Engineer: The target is BLOC-1-related complex subunit 7 from Ciona, possibly just one domain: MNSNLPPNTAKLQLANSSQVNVSDITTVVNQILKGSNSAVILGKAQQNLVTSETNINSSVQTFHKLSALVTHLNYQQEAITKSIKQTELVTAQLGGITHLLGNSNSN

The starting minibinder is: STAAATVAVAASIIKNLKEKYDNQEKAAEIRGRSLRRPPGANPEADEEDLEELTRLWESNERKSRKIERLREELRELEREAEREARRN

This is the structural model for those sequences.
């Protein structure tokens, strides 16, 4: 006996239409968010590529800095060897002169 | 006198050797701080460190040449000391 569709049919159709519209809007928002996640993933991939290029450039700068420091380390090793050799030679020269002067300065 | 000249030349040689060793110690300190600095963090400081290392090395090369000239003077003084020893 409750087949009285006419009094509430417009309200049910509006409520149904509103619920379908909300469902459709929710579906569209989720698809936009899914597409936005893909754009975010692609944006992150692009940023990772830029970061990798920056890291590669930093590695080149590191290599140049290390190469220059190694060059100066080699200069330093040669300079230390020279200084030690000069010190040894001067010590021997002064020792010889001191001995000779000690013999002649026995006044 | 030969003794006085020897002391003067020796003092000059010792001063230059000490300055070379001091510069070598400074160079080691600069190299150490440059290695500890992250690459690219301060490119101006990296460049300044390399320039200072170069200046220290060039200064030591000049001091090495001066020491060699002073060692030649010591050879002359040694010959003079030999002459004095032989006369006595």
């Amino acid at each position: 006996m409750n087949s009285n569709l006419p009094p509430n049919t417009a309200k049910l159709q509006l409520a149904n239409s509103s619920q379908v519209n909300v469902s459709d809007i929710t579906t569209v928002v989720n698809q936009i968010l899914k597409g936005s996640n893909s754009a975010v993933i692609l944006g992150k991939a692009q940023q990772n590529l830029v970061t990798s290029e920056t890291n590669i450039n930093s590695s080149v700068q590191t290599f140049h800095k290390l190469s220059a420091l190694v060059t100066h380390l080699n200069y330093q090793q040669e300079a230390i060897t020279k200084s030690i050799k000069q010190t040894e030679l001067v010590t021997a020269q002064l020792g010889g002169i001191t001995h000779l002067l000690g013999n002649s300065n026995s006044n | 006198s030969t003794a006085a000249a020897t002391v003067a030349v020796a003092a000059s040689i010792i001063k230059n050797l000490k300055e070379k060793y001091d510069n070598q110690e400074k160079a080691a300190e600069i190299r150490g701080r440059s290695l500890r600095r992250p690459p690219g963090a301060n490119p101006e400081a990296d460049e300044e460190d390399l320039e200072e290392l170069t200046r220290l090395w060039e200064s030591n090369e000049r001091k090495s040449r001066k020491i060699e000239r002073l060692r030649e003077e010591l050879r002359e003084l040694e010959r003079e000391a030999e002459r004095e020893a032989r006369r006595n």

Where do they meet?

Analyst: The binder's two helices and connecting loop lie along a helical stretch of the target, from about T62 to S104. All structures and outcomes here are computed, not measured, so real binding may differ.

Engineer: Take L50->F + R71->E. On helix 2, L50 rests against target A68 and L69, while R71 lies along L89, V90 and Q93, hydrogen bonding to the last.

Analyst: The mutant ranks far worse, with no reliable placement on the target. Glutamate probably cannot match arginine's reach and hydrogen bond donation, though phenylalanine may also be responsible.

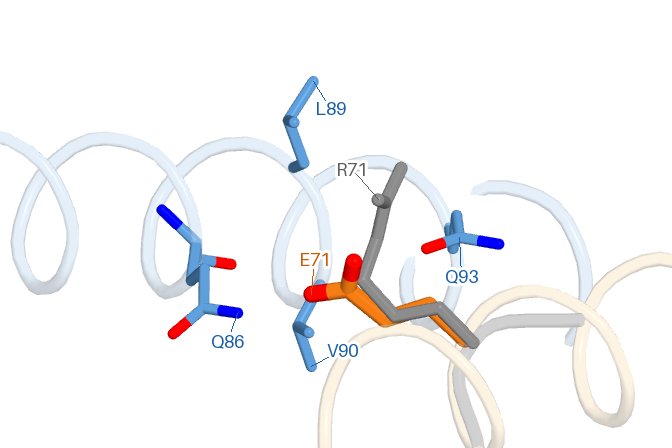
R71->E is overlaid near target L89, V90 and Q93, with the old side chain gray, the new orange and target residues blue. In every panel, a dashed line is a polar contact in that particular model; the discussion ignores those that don't recur across predictions.

Engineer: What about L17->A + D46->G + E84->A + N88->R? D46 forms a salt bridge with target K65. L17 grazes target S83, Q86 and T87, and the other two brush the S104 end.

Analyst: That is a large predicted loss, and the binding mode is uncertain. Glycine removes the bridging charge and may loosen helix 2.

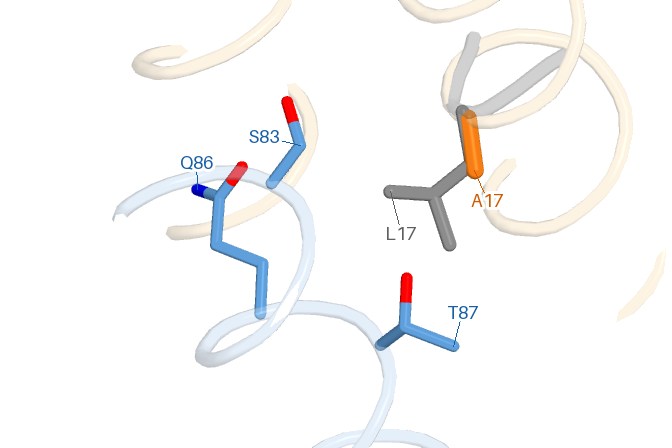
L17->A is overlaid beside target S83, Q86 and T87.

Engineer: And E61->D + L74->W? E61 pairs with target K82, and L74 nestles against Q93, L94 and I97.

Analyst: Predicted affinity is lower, without a dependable pose. Aspartate may fall short of the lysine, or tryptophan may not fit leucine's space.

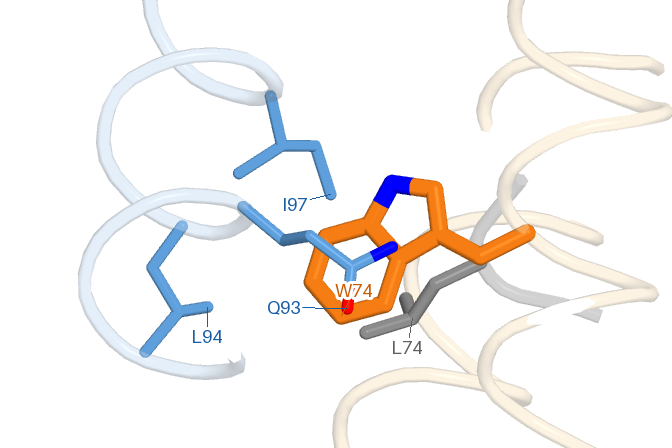
L74->W is shown with target Q93, L94 and I97.

Engineer: Suppose L74 turns polar, in L35->F + L74->Q. On helix 1, L35 contacts target L69.

Analyst: This is predicted to weaken binding greatly, and the docking is unresolved. Both L74 mutants are consistent with a preference for leucine's size and greasiness, but neither isolates it.

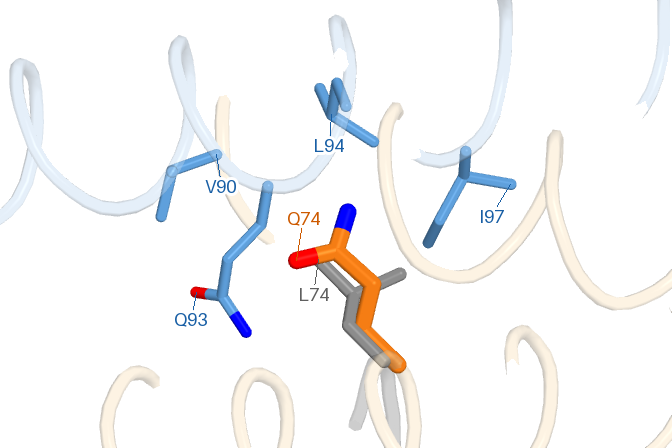
L74->Q is overlaid near target Q93, L94 and I97.

Engineer: How does S34->M + A81->P fare? S34 has a backbone hydrogen bond to target K65 and touches L69. A81 meets target L100 and L101.

Analyst: It ranks about the same, so the baseline stands. M34 keeps those contacts and also leans on K65, while P81 loses its hold and binder A10 and L74 leave target L94. These changes may cancel.

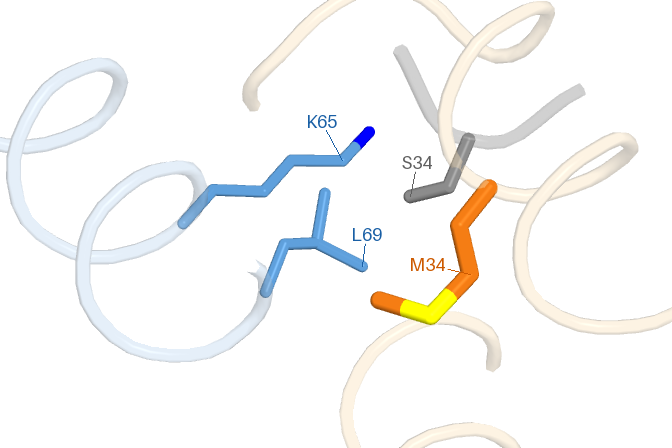
S34->M is shown with target K65 and L69.

Engineer: Consider L17->F + L35->W + I67->W + E82->D. Besides the leucines already described, I67 touches target Q86, and E82 touches L100.

Analyst: The ranking drops sharply, and no trustworthy complex emerges. Three larger aromatics might crowd the interface or the binder's own core.

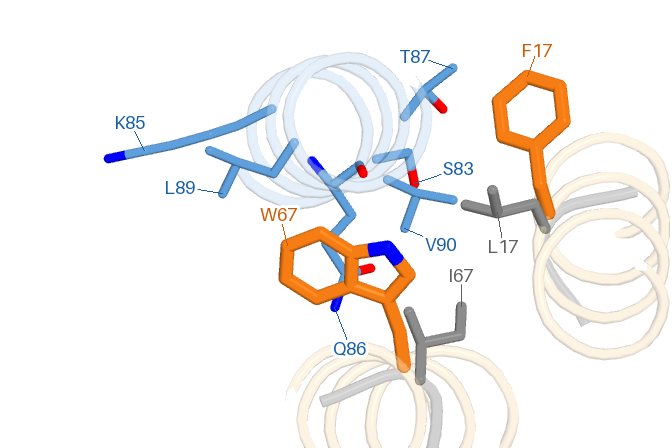
L17->F and I67->W are overlaid near target S83, Q86, T87 and V90.

Engineer: What of D46->R + E68->H? D46 has its bridge to target K65, and E68 hydrogen bonds to Q86.

Analyst: It ranks worse, with the pose in doubt. Arginine would set a positive charge beside the lysine, a plausible cause, though histidine could also disturb the bond to Q86.

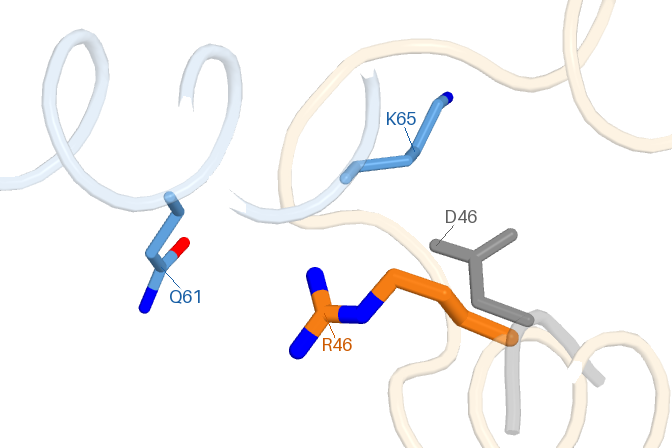
D46->R is shown with target Q61 and K65.

Engineer: Then K20->L + R71->H? K20 hydrogen bonds to target S83 and Q86, and R71 spans L89 to Q93.

Analyst: Predicted affinity is much lower, and the placement is unreliable. Like glutamate, histidine may be too short to stand in for R71.

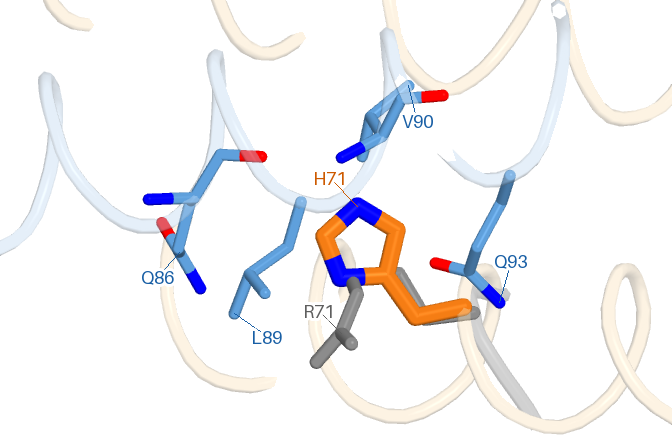
R71->H is overlaid near target L89, V90 and Q93.

Engineer: Take K20->M + S64->N + E68->A + R75->L. The first three hydrogen bond to target Q86, S64 through a backbone bond, while R75 skims Q93.

Analyst: A large predicted loss follows, with no settled pose. Altering several partners of Q86 together may undo that polar network.

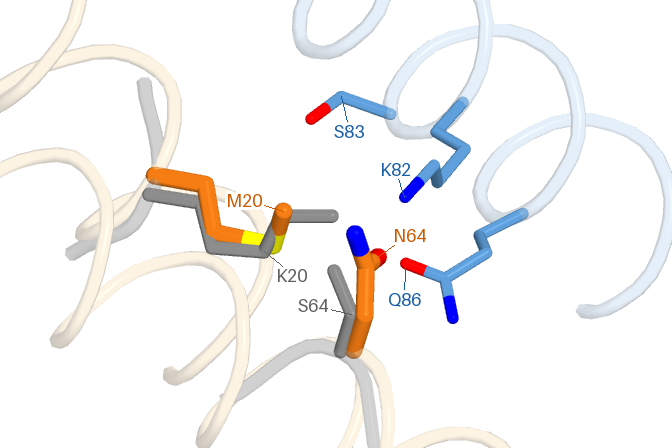
K20->M and S64->N are overlaid near target K82, S83 and Q86.

Engineer: How about T2->V + Y21->D, on helix 1? T2 touches target L101, while Y21 lies against S83 and hydrogen bonds to T87.

Analyst: This ranks far better and becomes the baseline. V2 still meets L101, which should suit a nonpolar side chain. Yet D21 makes no lasting target contact and binder A81 loses L101, so the contacts don't explain the size of the gain.

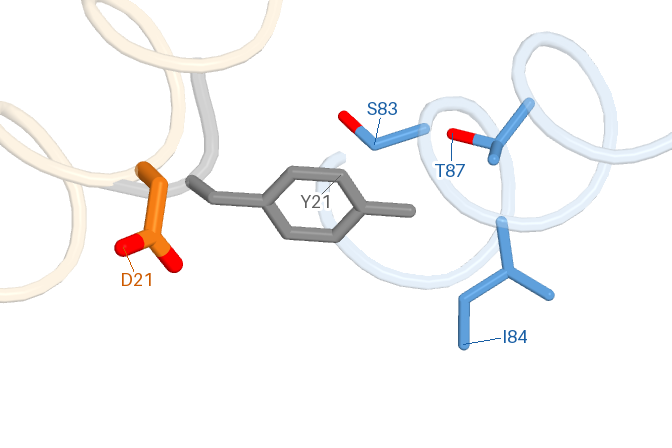
Y21->D is shown with target S83, I84 and T87.

Engineer: From there, L17->H + L53->Y? L17 only brushes the target, and L53 rests on target H72.

Analyst: The mutant ranks far worse and cannot be placed with confidence. Every L17 replacement so far accompanies a large loss, so it may support the binder's fold, though it never changes alone.

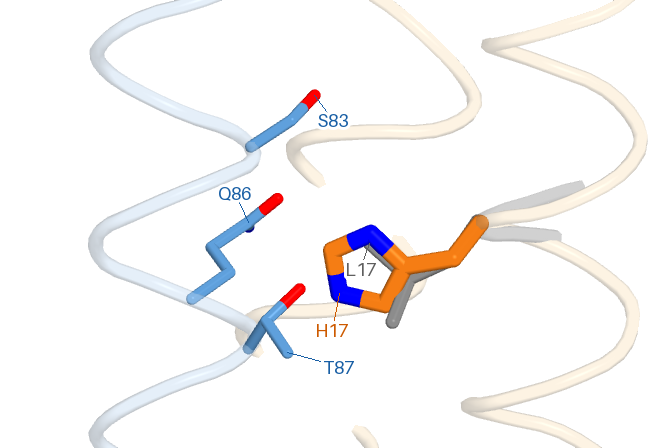
L17->H is overlaid beside target S83, Q86 and T87.

Engineer: And K20->T + L53->M, changing the partners of target S83, Q86 and H72?

Analyst: This is predicted to weaken binding. M53 stays on H72, but T20 merely grazes S83, the pose shifts, and binder S34 leaves target L69. The lost hydrogen bonds or the shift could contribute.

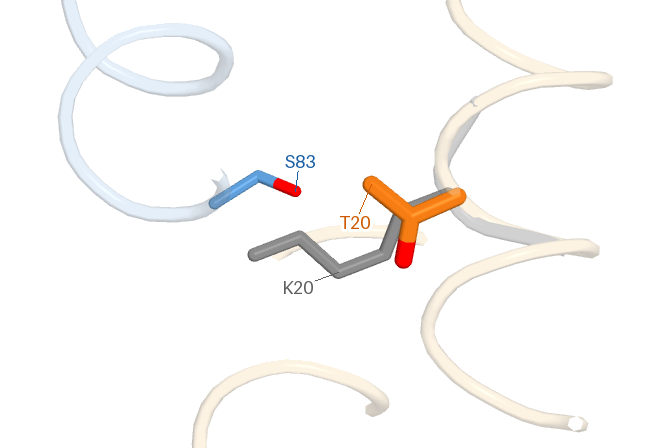
K20->T is shown beside target S83, with the old binder laid onto the new pose.

Engineer: What about L50->P + E78->L? In this baseline, L50 contacts target A68, and E78 lies against I97.

Analyst: Predicted affinity falls steeply, leaving the arrangement unclear. Proline probably distorts helix 2, which could mask any benefit of leucine beside I97.

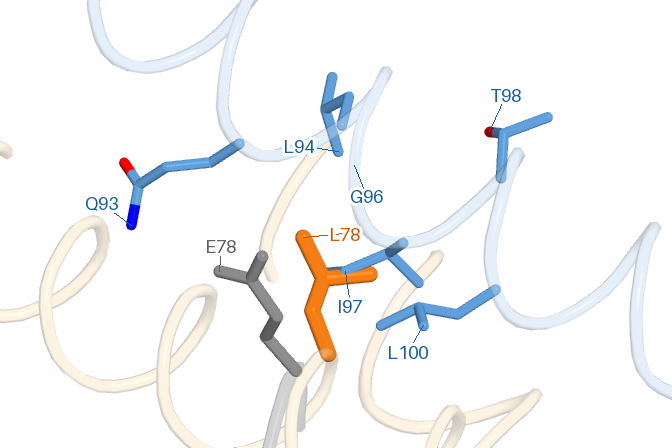
E78->L is overlaid near target L94, I97 and L100.

Engineer: Consider A27->R + R31->L. On helix 1, A27 hardly reaches target Q76, while R31 lies against L73 and Q76.

Analyst: It is a predicted gain, and both substitutions carry forward. R27 hydrogen bonds to target H72, including its backbone, and to Q76. L31 sits against H72 and L73, and binder Q24 picks up bonds to target A79 and S83. The pair seems to put polar groups by polar partners and leucine by leucine.

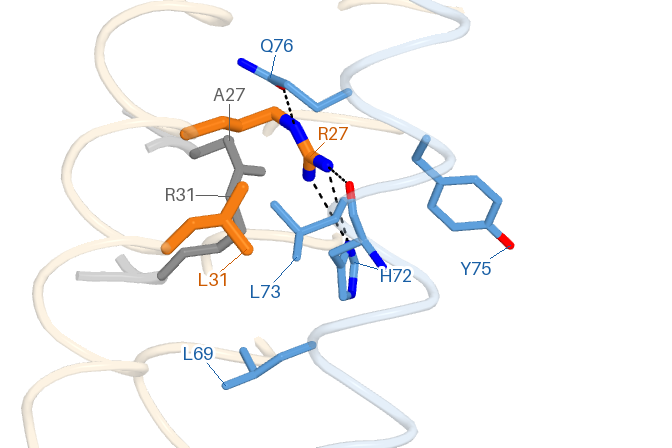
A27->R and R31->L are shown with target H72, L73 and Q76.

Engineer: How does L50->W + T54->L do? L50 is on target A68, and T54 now only skims H72.

Analyst: It ranks far below the baseline, with no credible pose. Tryptophan may be too bulky here.

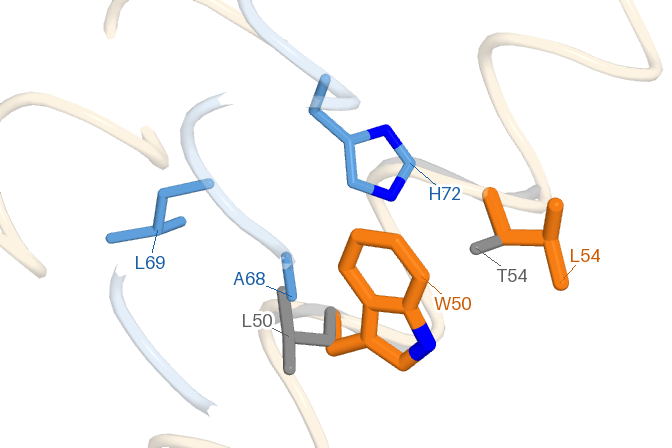
L50->W and T54->L are overlaid near target A68, L69 and H72.

Engineer: And R37->L + E78->D? Loop residue R37 has a backbone hydrogen bond to target K65, despite their like charges. E78 meets target I97.

Analyst: The predicted loss is large. Both new residues make only glancing contact. The binder also loses V2 on target L101, L74 on L94 and the E61 bridge to K82, suggesting a widely loosened interface.

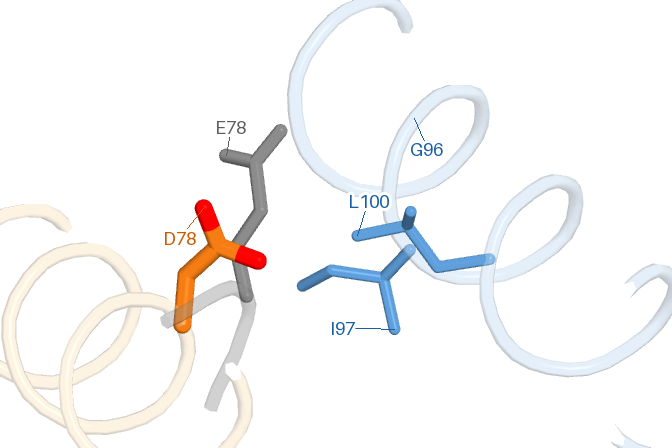
E78->D is shown with target G96, I97 and L100.

Engineer: Take T6->E + L50->F, where T6 touches target I97 and L50 touches A68.

Analyst: This too ranks far worse, its placement uncertain. A new charge beside I97 may be unwelcome, and phenylalanine again may not fit at position 50.

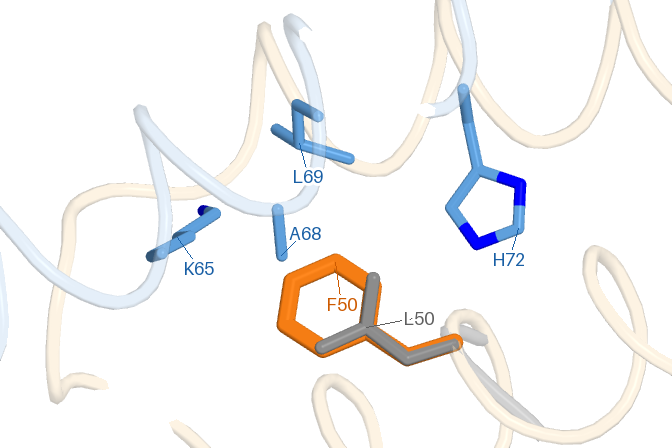
L50->F is overlaid near target A68, L69 and H72.

Engineer: What about K20->I + Q24->V + E48->A + W57->Y? K20 hydrogen bonds to target S83 and Q86. Q24 bonds to target Q76, A79 and S83 and touches I80. W57 rests on target Y75, and E48 has no stable target partner.

Analyst: Predicted affinity is higher, and all four are kept. V24 retains I80 and the backbone bond to Q76, Y57 stays on Y75, I20 only brushes the target, and A48 remains clear. Binder S64 gains a bond to Q86, while E61 nears the like-charged target E78. Valine may suit the nonpolar I80, but no substitution is isolated. Evidently K20's hydrogen bonds are dispensable in this setting.

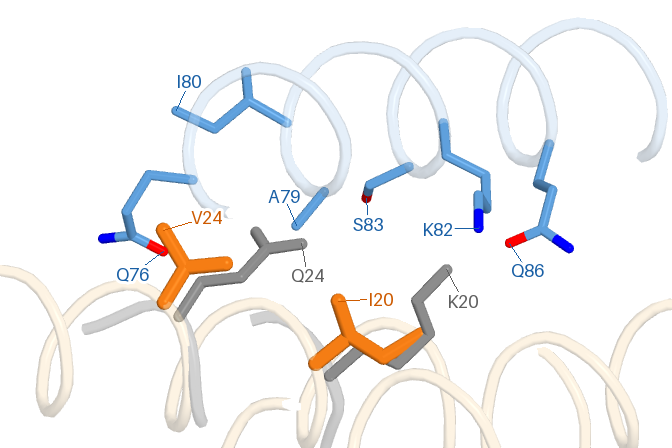
Q24->V and K20->I are shown with target Q76, I80, S83 and Q86.

Engineer: Which design ranks best overall?

Analyst: That mutant, with a confidently predicted interface and a far better ranking than the start. It carries T2->V + K20->I + Y21->D + Q24->V + A27->R + R31->L + E48->A + W57->Y: SVAAATVAVAASIIKNLKEIDDNVEKRAEILGRSLRRPPGANPEADEADLEELTRLYESNERKSRKIERLREELRELEREAEREARRN

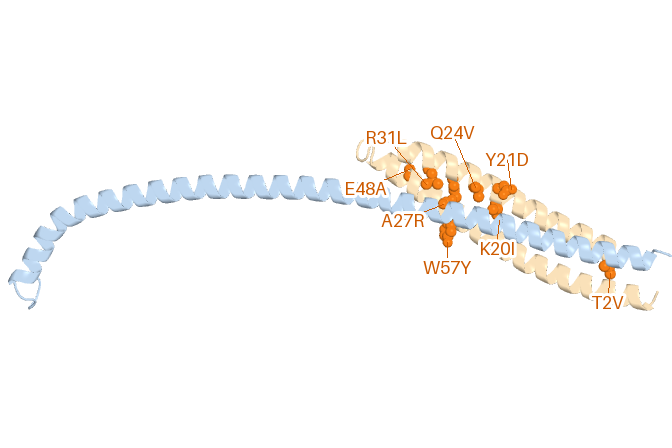
The final complex has the target in pale blue, the binder in pale orange and the changed side chains as orange spheres.

Engineer: So what does this target want from a binder?

Analyst: The predictions favor modest nonpolar side chains along its hydrophobic stripe: binder L35 on target L69, L31 on L73, V24 on I80, I13 on V90, L74 on L94 and I97, and V2 on L101. Binder L50 covers target A68, and an aromatic at 57 meets Y75.

Polar patches call for matching partners: acidic binder D46 and E61 for target K65 and K82, long arginines at 27 for H72 and Q76 and at 71 for Q93, and S64 and E68 for Q86.

The predictions argue against aromatics at 35 or 50, proline at 50, a bulky or polar residue at 74, shorter side chains at 71, removing the acid at 46, and replacing L17. Each substitution comes with others, so these preferences remain inferences.